# Shaping a nanobody against ribosomal protein eS4

A surface that mixes charged and greasy side chains poses a double problem: a binder must cover the hydrocarbon without burying charges that have no partner. The site considered here is such a surface, on small ribosomal subunit protein eS4 from the TACK group of archaea. The binder is a 126-residue nanobody.

Target sequence: MGSMGSSRHMKRSAAPSFWKIPRKLGQFVVKPSPGPHPISESYSLAILLRDVLKVVKNMREARYVINSGKILVDGVVRMDKKFPVGLMDVIHIPSMNKFYRMLPSKKAMLFPKEIDSESAKLKLCKVKSKNKVKSNKFSYGLHDGRTILSKEDLGLNVGDSVLITIPEGKLVDKVKLEKGSLVLFLKGKHIGKIGTVNDLVKGTFSTEKSAEVYVEGETVRVPLRVLLVVGKDKPLLPVEVGE

Starting nanobody: QVQLVESGGGLVQPGGSLRLSCAASGSIFSSYDMGWYRQAPGKQRELVAHIFSGGSTDYADSVKGRFTISRDNAKNTVYLQMNSLKPEDTAVYYCNEELTVTYRGRRYIFGLNDSWGQGTQVTVSS

Folding the sequences together gives this model.
Amino acid sequence: MGSMGSSRHMKRSAAPSFWKIPRKLGQFVVKPSPGPHPISESYSLAILLRDVLKVVKNMREARYVINSGKILVDGVVRMDKKFPVGLMDVIHIPSMNKFYRMLPSKKAMLFPKEIDSESAKLKLCKVKSKNKVKSNKFSYGLHDGRTILSKEDLGLNVGDSVLITIPEGKLVDKVKLEKGSLVLFLKGKHIGKIGTVNDLVKGTFSTEKSAEVYVEGETVRVPLRVLLVVGKDKPLLPVEVGE
Amino acid sequence: QVQLVESGGGLVQPGGSLRLSCAASGSIFSSYDMGWYRQAPGKQRELVAHIFSGGSTDYADSVKGRFTISRDNAKNTVYLQMNSLKPEDTAVYYCNEELTVTYRGRRYIFGLNDSWGQGTQVTVSS
Repeated sequence: MGSMGSSRHMKRSAAPSFWKIPRKLGQFVVKPSPGPHPISESYSLAILLRDVLKVVKNMREARYVINSGKILVDGVVRMDKKFPVGLMDVIHIPSMNKFYRMLPSKKAMLFPKEIDSESAKLKLCKVKSKNKVKSNKFSYGLHDGRTILSKEDLGLNVGDSVLITIPEGKLVDKVKLEKGSLVLFLKGKHIGKIGTVNDLVKGTFSTEKSAEVYVEGETVRVPLRVLLVVGKDKPLLPVEVGE
Repeated sequence: QVQLVESGGGLVQPGGSLRLSCAASGSIFSSYDMGWYRQAPGKQRELVAHIFSGGSTDYADSVKGRFTISRDNAKNTVYLQMNSLKPEDTAVYYCNEELTVTYRGRRYIFGLNDSWGQGTQVTVSS
């Protein structure tokens, strides 16, 4: 007889290796549901609560808290233990009066950094797509699956960032990926560090666009997909986990 | 789904008074700011009065001292008391739910609904 919900659970050995989950911790891992963040770039909400935040001691407690409507993601109550939580998402636990933002870090691919309530109302998102749609409107797809629809060209391109309100999605500010921009490394050697863009390198038919970035005393060339533009003179939001 | 229904407009002589009402349904009314707007023929819609979720208010210069915005959260209703009405106050009046965000010392105000109601006509004629 398999475990209850074997079709609803993924065995620990089948979990993606990038999840920072001790392999000896139980035989089953809650797999995130499909949603706004890819499975390879997200935690399930239940795993986040038990293993990363450690605010519940077991999966039974995680499920209870979630099903009781005690957890908000980006200002919305989520009752799905498998809900995918990814980059820049804000976790709110009202009973603890705590807010966390999911940020890249060497501690974990995504680490929940505690933030204040003012910052928790805002989210910095990467523009992933730009399309002109019927009626001369523009559609901007964001890294977390949101869409901004605008009657006017906002002057944004793929790789730029927007500051929005959550849960409402209203545009507060924007920042272009350009020489002099501050960028956060989402992956790799410099994960979680902020660098300054020195130059942008056009992609070719066979190579993707990249940037030369000065970070931690060296200049590196990385694809745009591993960067998030966070500001010009200073980041628009606190985006470093720290040491 | 939020529905906003404006009422209380009418024809009035200069110097008169009217009280507009905006009833909201299906929303978390007490969590948001509310605003009254007006649109005169051939002109753009303009914000007239704003009331924060916490109760403080703000007004356009053209109506300060004459108009008073208030809210009744128990009834999900916002009011606009308009006194000392002038012909230039003639317009269709609309309400909307608003979001106010303070970021780095700046205040940002957003209309939450892109779909406006029918409005209520106010006509001030001598």

All structures and binding effects described here are computed, and none is measured. Numbering runs sequentially along each chain and follows no antibody scheme. Each trial applies several script-chosen swaps to the baseline, the best design so far, so an outcome belongs to the whole set.

## The CDR1 and CDR3 loops

In trial 1, the Y32H/R104K/F110L variant's predicted grip is looser than that of the starting design. The swaps shrink an aromatic ring in CDR1, remove one in CDR3 and keep the positive charge at 104. Neither design docks convincingly, so contacts cannot explain the difference.

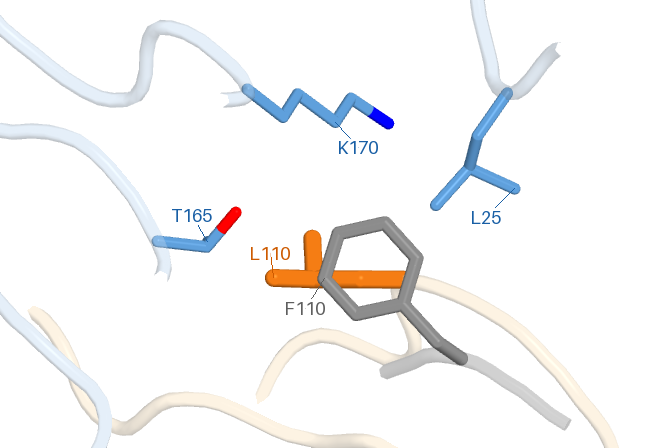
F110L near target L25, T165 and K170, with the old binder laid onto the new pose, the old side chain gray, the new one orange and target residues blue. Here and below, any dashes link polar atoms that lie close in one sampled model; the text counts only contacts that most of the models share.

With L99Y/T102R/Y108S in trial 2, modelled binding gets worse. CDR3 gains a ring and a charge near its start and loses a ring farther along, while its placement stays uncertain.

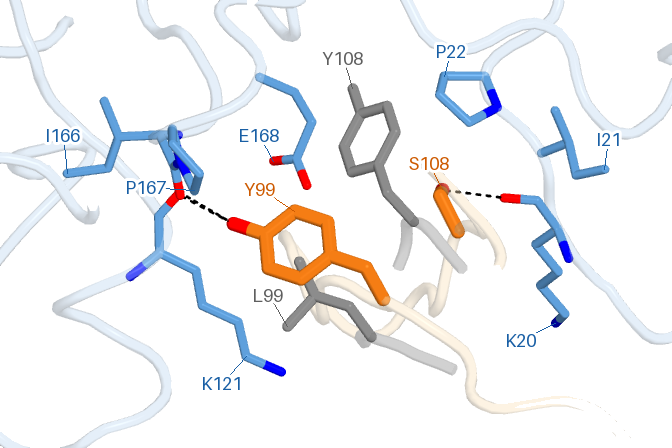
L99Y and Y108S near target K20, K121 and E168, overlaid in the new pose.

Relative to the baseline, trial 3's Y103N/Y108F/D114S is predicted to bind worse. It removes a ring, a hydroxyl and a negative charge, again without a dependable structure to interpret.

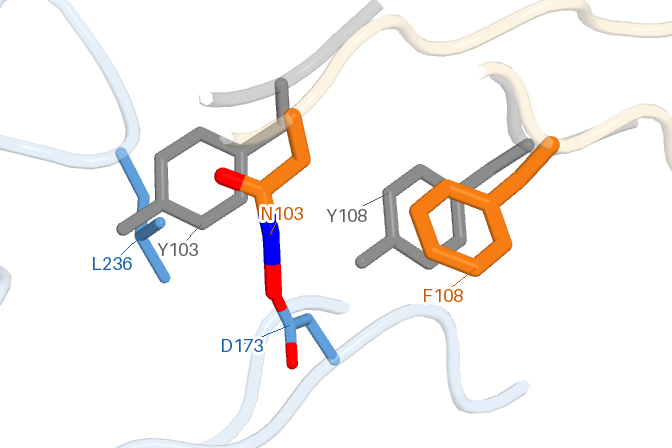
Y103N and Y108F near target D173 and L236, overlaid in the new pose.

Trial 4, L99W/R104M/F110H/G111P, is computed to be affinity-reducing. Tryptophan adds bulk and proline restricts the backbone, but there are no reliable contacts to connect either with the loss. The starting design remains the baseline.

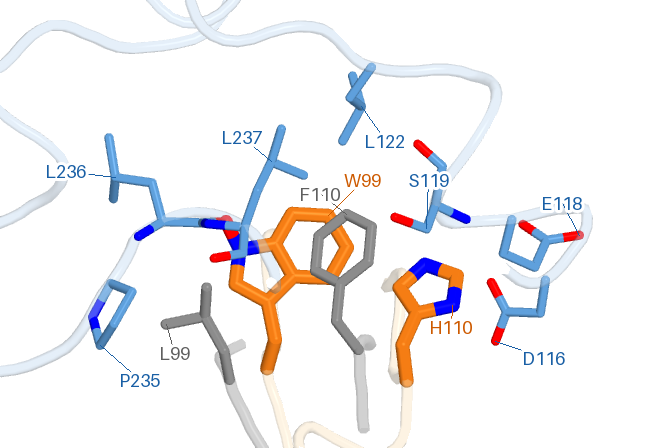
L99W and F110H near target E118, L122 and L236, overlaid in the new pose.

## CDR3 and the target stretch from T165 to V172

The modelled interface of trial 5's L99T/Y108R/G111I is far better than the baseline's. A well-defined complex now emerges. Binder T99 rests against target T165 and E168 and hydrogen-bonds to the latter. Binder R108 donates a hydrogen bond to the backbone of target V172, and the backbone of binder I111 bonds to target K170. Together these polar links plausibly hold the loop in register. All three swaps enter the baseline.

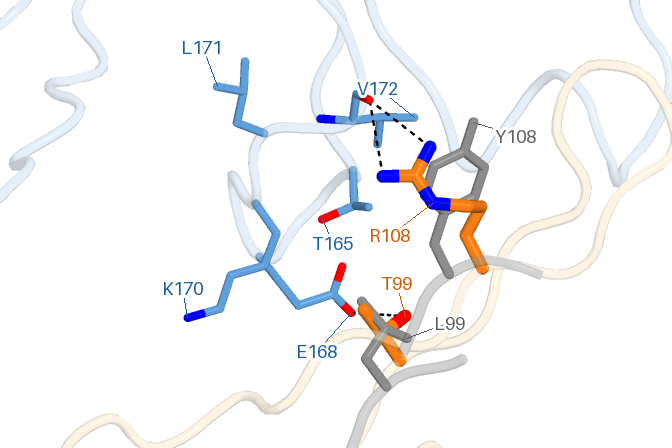
L99T and Y108R with target T165, E168, K170 and V172.

In silico, trial 6's Y32F/V101T/F110V/D114G should lower affinity sharply. In the baseline, binder Y32 leans on target E168, binder V101 on target K121 and L122, and binder F110 on target T165, K170 and V172. Binder D114 forms a salt bridge with target K170, which glycine cannot supply. That loss and the reduced hydrophobic surface may be why the variant finds no settled position.

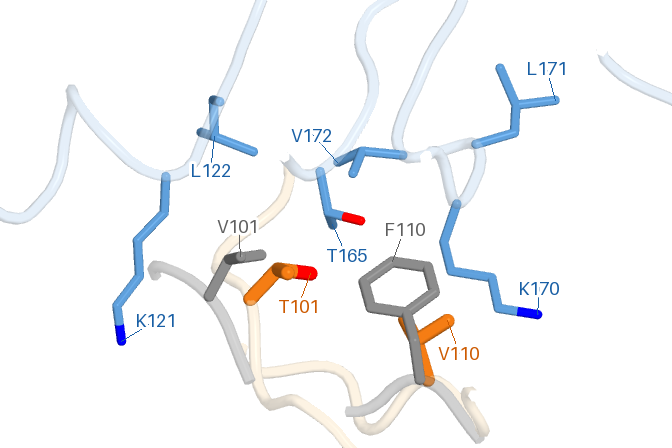
V101T and F110V on the earlier pose, near target K121, L122, T165 and K170.

Trial 7's T99L/T102R/R108Y/I111N has a far looser predicted grip. Binder L99 still packs but cannot hydrogen-bond to target E168. Binder R102 loses threonine's bond to target E118, binder Y108 loses the bond to target V172, and binder N111 only grazes target K170. The unchanged binder T100 and V101 also lose contacts, suggesting that the disturbance spreads along the loop.

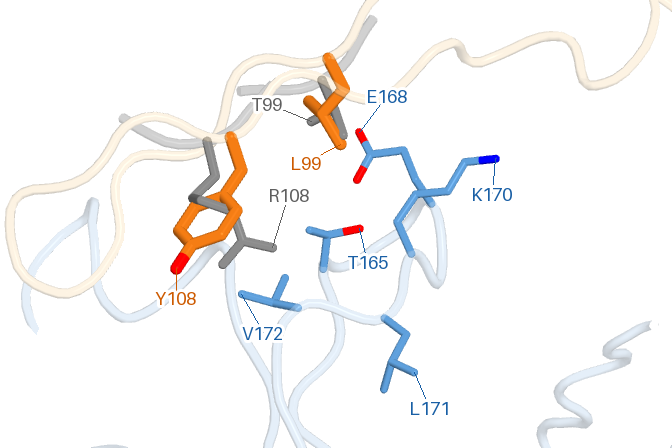
T99L and R108Y with target T165, E168 and V172.

With T102A/R104G/F110P in trial 8, computed binding gets much worse, and the docking becomes unreliable. Removing binder R104 takes a positive charge away from target K234, which ought to ease repulsion. Any such benefit is perhaps outweighed by losing the hydroxyl that bonds to target E118 and the ring that covers target T165, K170 and V172.

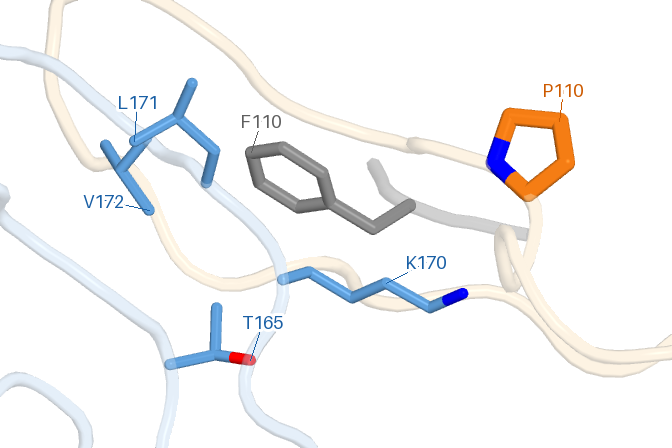
F110P on the earlier pose, near target T165, K170 and V172.

Against the baseline, trial 9's F110W/I111Q/L112D is expected to bind far worse. Binder L112 lies against target E168 and K170 in the baseline, so aspartate there could repel the glutamate. Tryptophan may also crowd position 110. With no trustworthy placement for the variant, both ideas remain inferences.

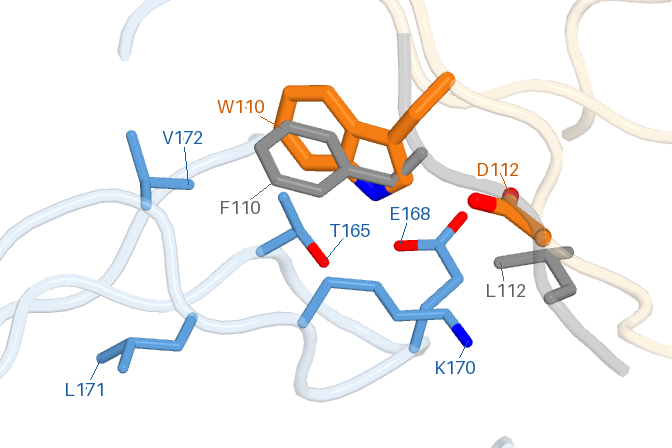
F110W and L112D with target T165, E168, K170 and V172.

## CDR3 and the target surface around L122 and K234

Trial 10, R104Q/F110V/L112V, is predicted to be affinity-enhancing. Where arginine puts a like charge beside target K234, neutral binder Q104 hydrogen-bonds to the backbone of target K234 and P235 and nestles against target K234 and L236.

The two valines reach less far: binder V110 gives up target V172, and binder V112 gives up target K170. Elsewhere, binder Y32 gains a hydrogen bond to target E168 and binder R108 gains packing against target V172, while binder T99 and I111 lose some contact. Glutamine is an attractive explanation, though it is not tested alone. All three swaps carry forward.

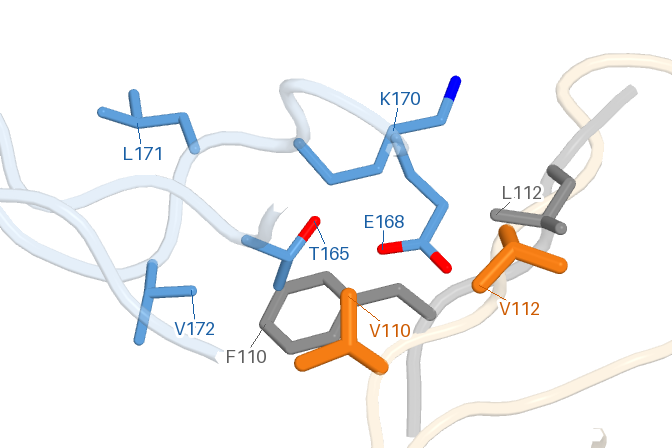
F110V and L112V with target T165, E168, K170 and V172.

The computed interface of trial 11's V101W/T102I/Q104N/I111N is far worse than the new baseline's, and no clear binding mode survives. Binder T102 and I111 have little contact to lose. Binder V101, however, sits among target K121, L122 and V172, where tryptophan may not fit, and asparagine at 104 may fall short of the target backbone.

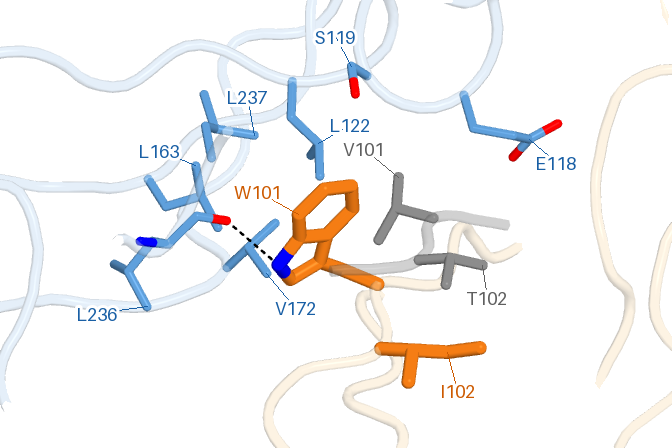
V101W and T102I with target E118, L122, L163 and V172.

By computation, trial 12's S56R/V101T/Q104N should lower affinity. Binder position 56, in CDR2, makes no lasting contact before or after. The more polar binder T101 keeps target L122 but loses target K121 and V172. Binder N104, one methylene shorter than glutamine, still touches target K234 but forms neither backbone hydrogen bond. Either loss could account for the decline.

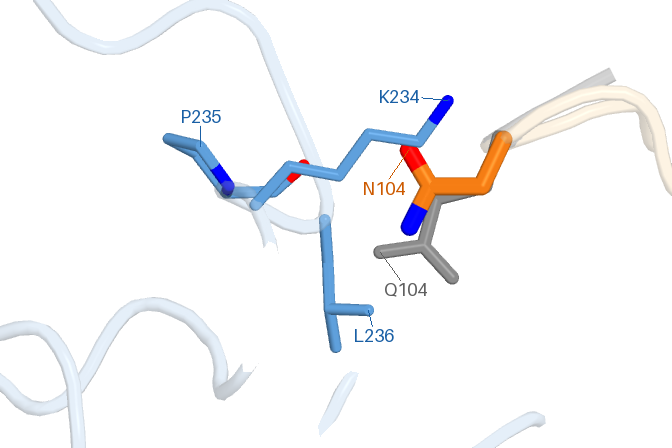
Q104N with target K234, P235 and L236.

Trial 13's T100S/T102R/Q104R/V110F has a much looser modelled grip, with no dependable docking. It restores two starting residues, replaces the binder threonine whose backbone bonds to target K121, and adds a charge at the lightly engaged position 102. Arginine at 104 may both forfeit glutamine's bonds and renew the repulsion with target K234.

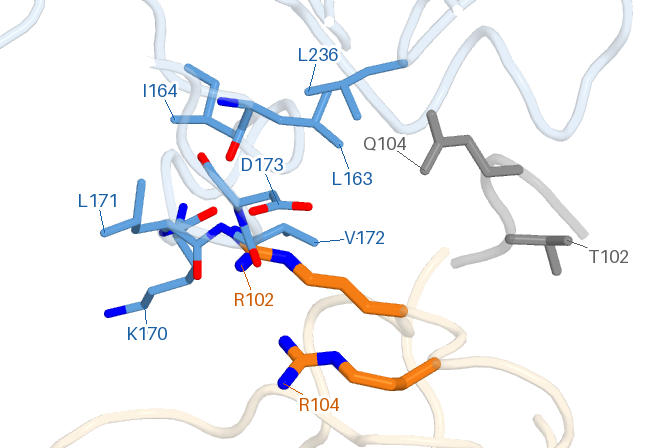
Q104R and T102R on the earlier pose, near target L163, V172, D173 and L236.

## CDR1, CDR3 and the target acids E168 and D173

With S31K/E98D/T99I/I111N in trial 14, predicted binding gets better. Binder K31 forms a salt bridge with target E168, where serine makes no steady contact, and binder I99 packs against that glutamate as well as target T165. Pairing the acid's charge while covering its hydrocarbon stem may explain the gain.

Binder D98 stays off the target, and binder N111 only brushes target K170, as isoleucine does. Binder V112 trades packing against target E168 for a backbone bond to target K170, and binder V110 leaves target T165. All four swaps join the baseline.

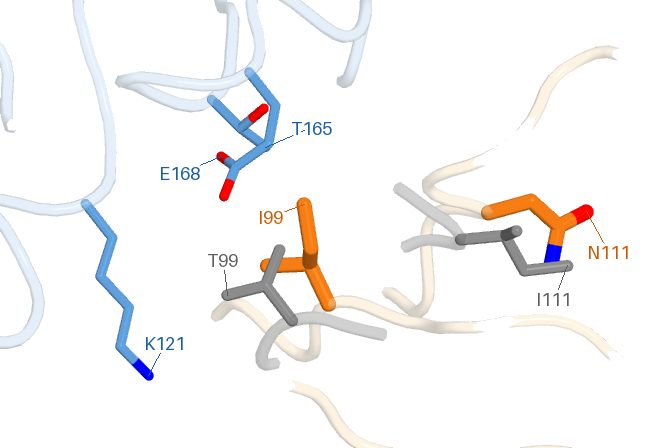
T99I and I111N with target K121, T165 and E168.

Compared with this baseline, trial 15's K31R/Y32D/R108Y is expected to bind far worse. Both CDR1 residues let go of target E168, possibly because aspartate repels it. Binder Y108 lies against target L122, L163 and V172 but lacks arginine's hydrogen bond. The nanobody shifts, and binder Y103 moves from target L163 and V172 toward target E118 and S119. The new packing apparently does not compensate.

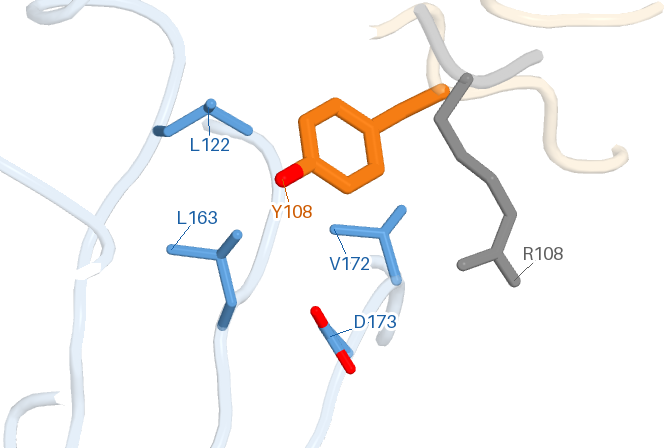
R108Y with target L122, L163, V172 and D173.

Trial 16, K31H/Y32T/T102A/D114E, is predicted to be strongly affinity-reducing. Binder E114 preserves the salt bridge to target K170, and binder position 102 remains marginal. The likelier cause is in CDR1, where mostly neutral histidine and short threonine both lose target E168.

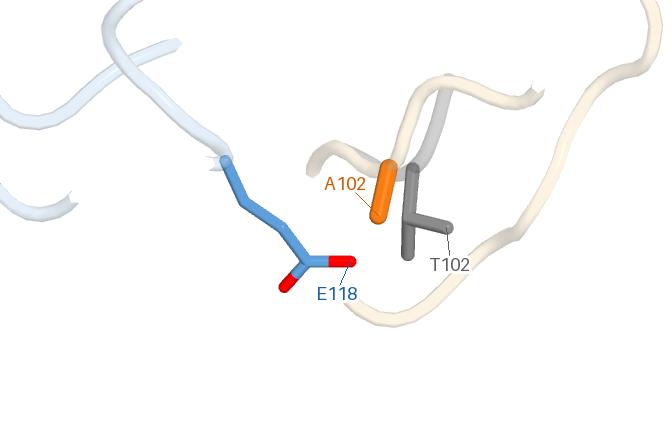
T102A beside target E118.

The modelled interface of trial 17's Y32V/T100H/Y103H is far worse than the baseline's. Binder V32 lacks the ring and hydroxyl that engage target E168, while binder position 100 only skims target K121 either way. Binder H103 keeps most of tyrosine's contacts, including the hydrogen bond to target D173, but loses target L122. Next to it, binder Q104 loses its bonds to the target backbone, so both loops may contribute.

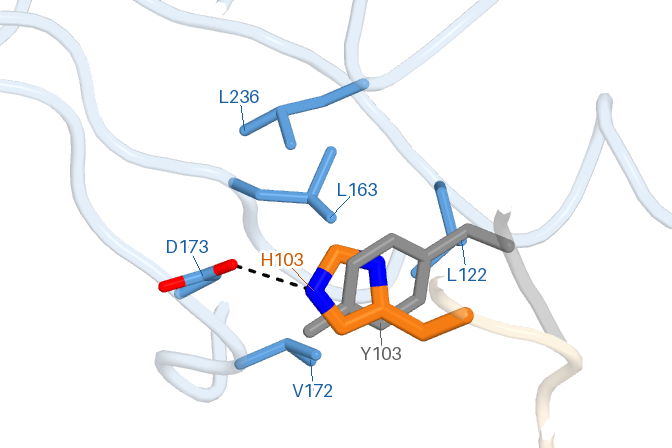
Y103H with target L122, L163, V172, D173 and L236.

## The whole interface

The best design comes from trial 14 and is predicted to bind far better than the start, in a confidently modelled complex. Its net swaps are S31K/E98D/L99I/R104Q/Y108R/F110V/G111N/L112V.

Final nanobody: QVQLVESGGGLVQPGGSLRLSCAASGSIFSKYDMGWYRQAPGKQRELVAHIFSGGSTDYADSVKGRFTISRDNAKNTVYLQMNSLKPEDTAVYYCNEDITVTYQGRRRIVNVNDSWGQGTQVTVSS

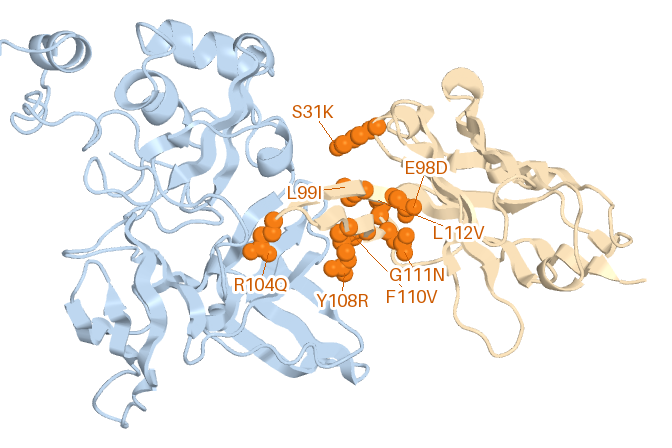
The final complex, with the target pale blue, the binder pale orange and side chains that differ from the start as orange spheres.

The predictions favor a hydrophobic center bordered by well-matched polar partners. At the center, compact binder V101 and aromatic binder Y103 cover the patch around target L122 and V172, with aliphatic binder I99 against target T165 and E168. Around it, binder K31, R106 and D114 pair with target E168, D173 and K170, respectively. Binder Y32 adds a ring and a hydroxyl at target E168, and binder V110 and V112 engage target K170. Long hydrogen-bond donors, binder Q104 and R108, reach the target backbone.

The predictions disfavor sets of swaps that replace binder Y32, make position 101 bulky or polar, shorten Q104, or put like charges near target E168 or K234. Since no swap is tried alone, these preferences are inferences from combinations.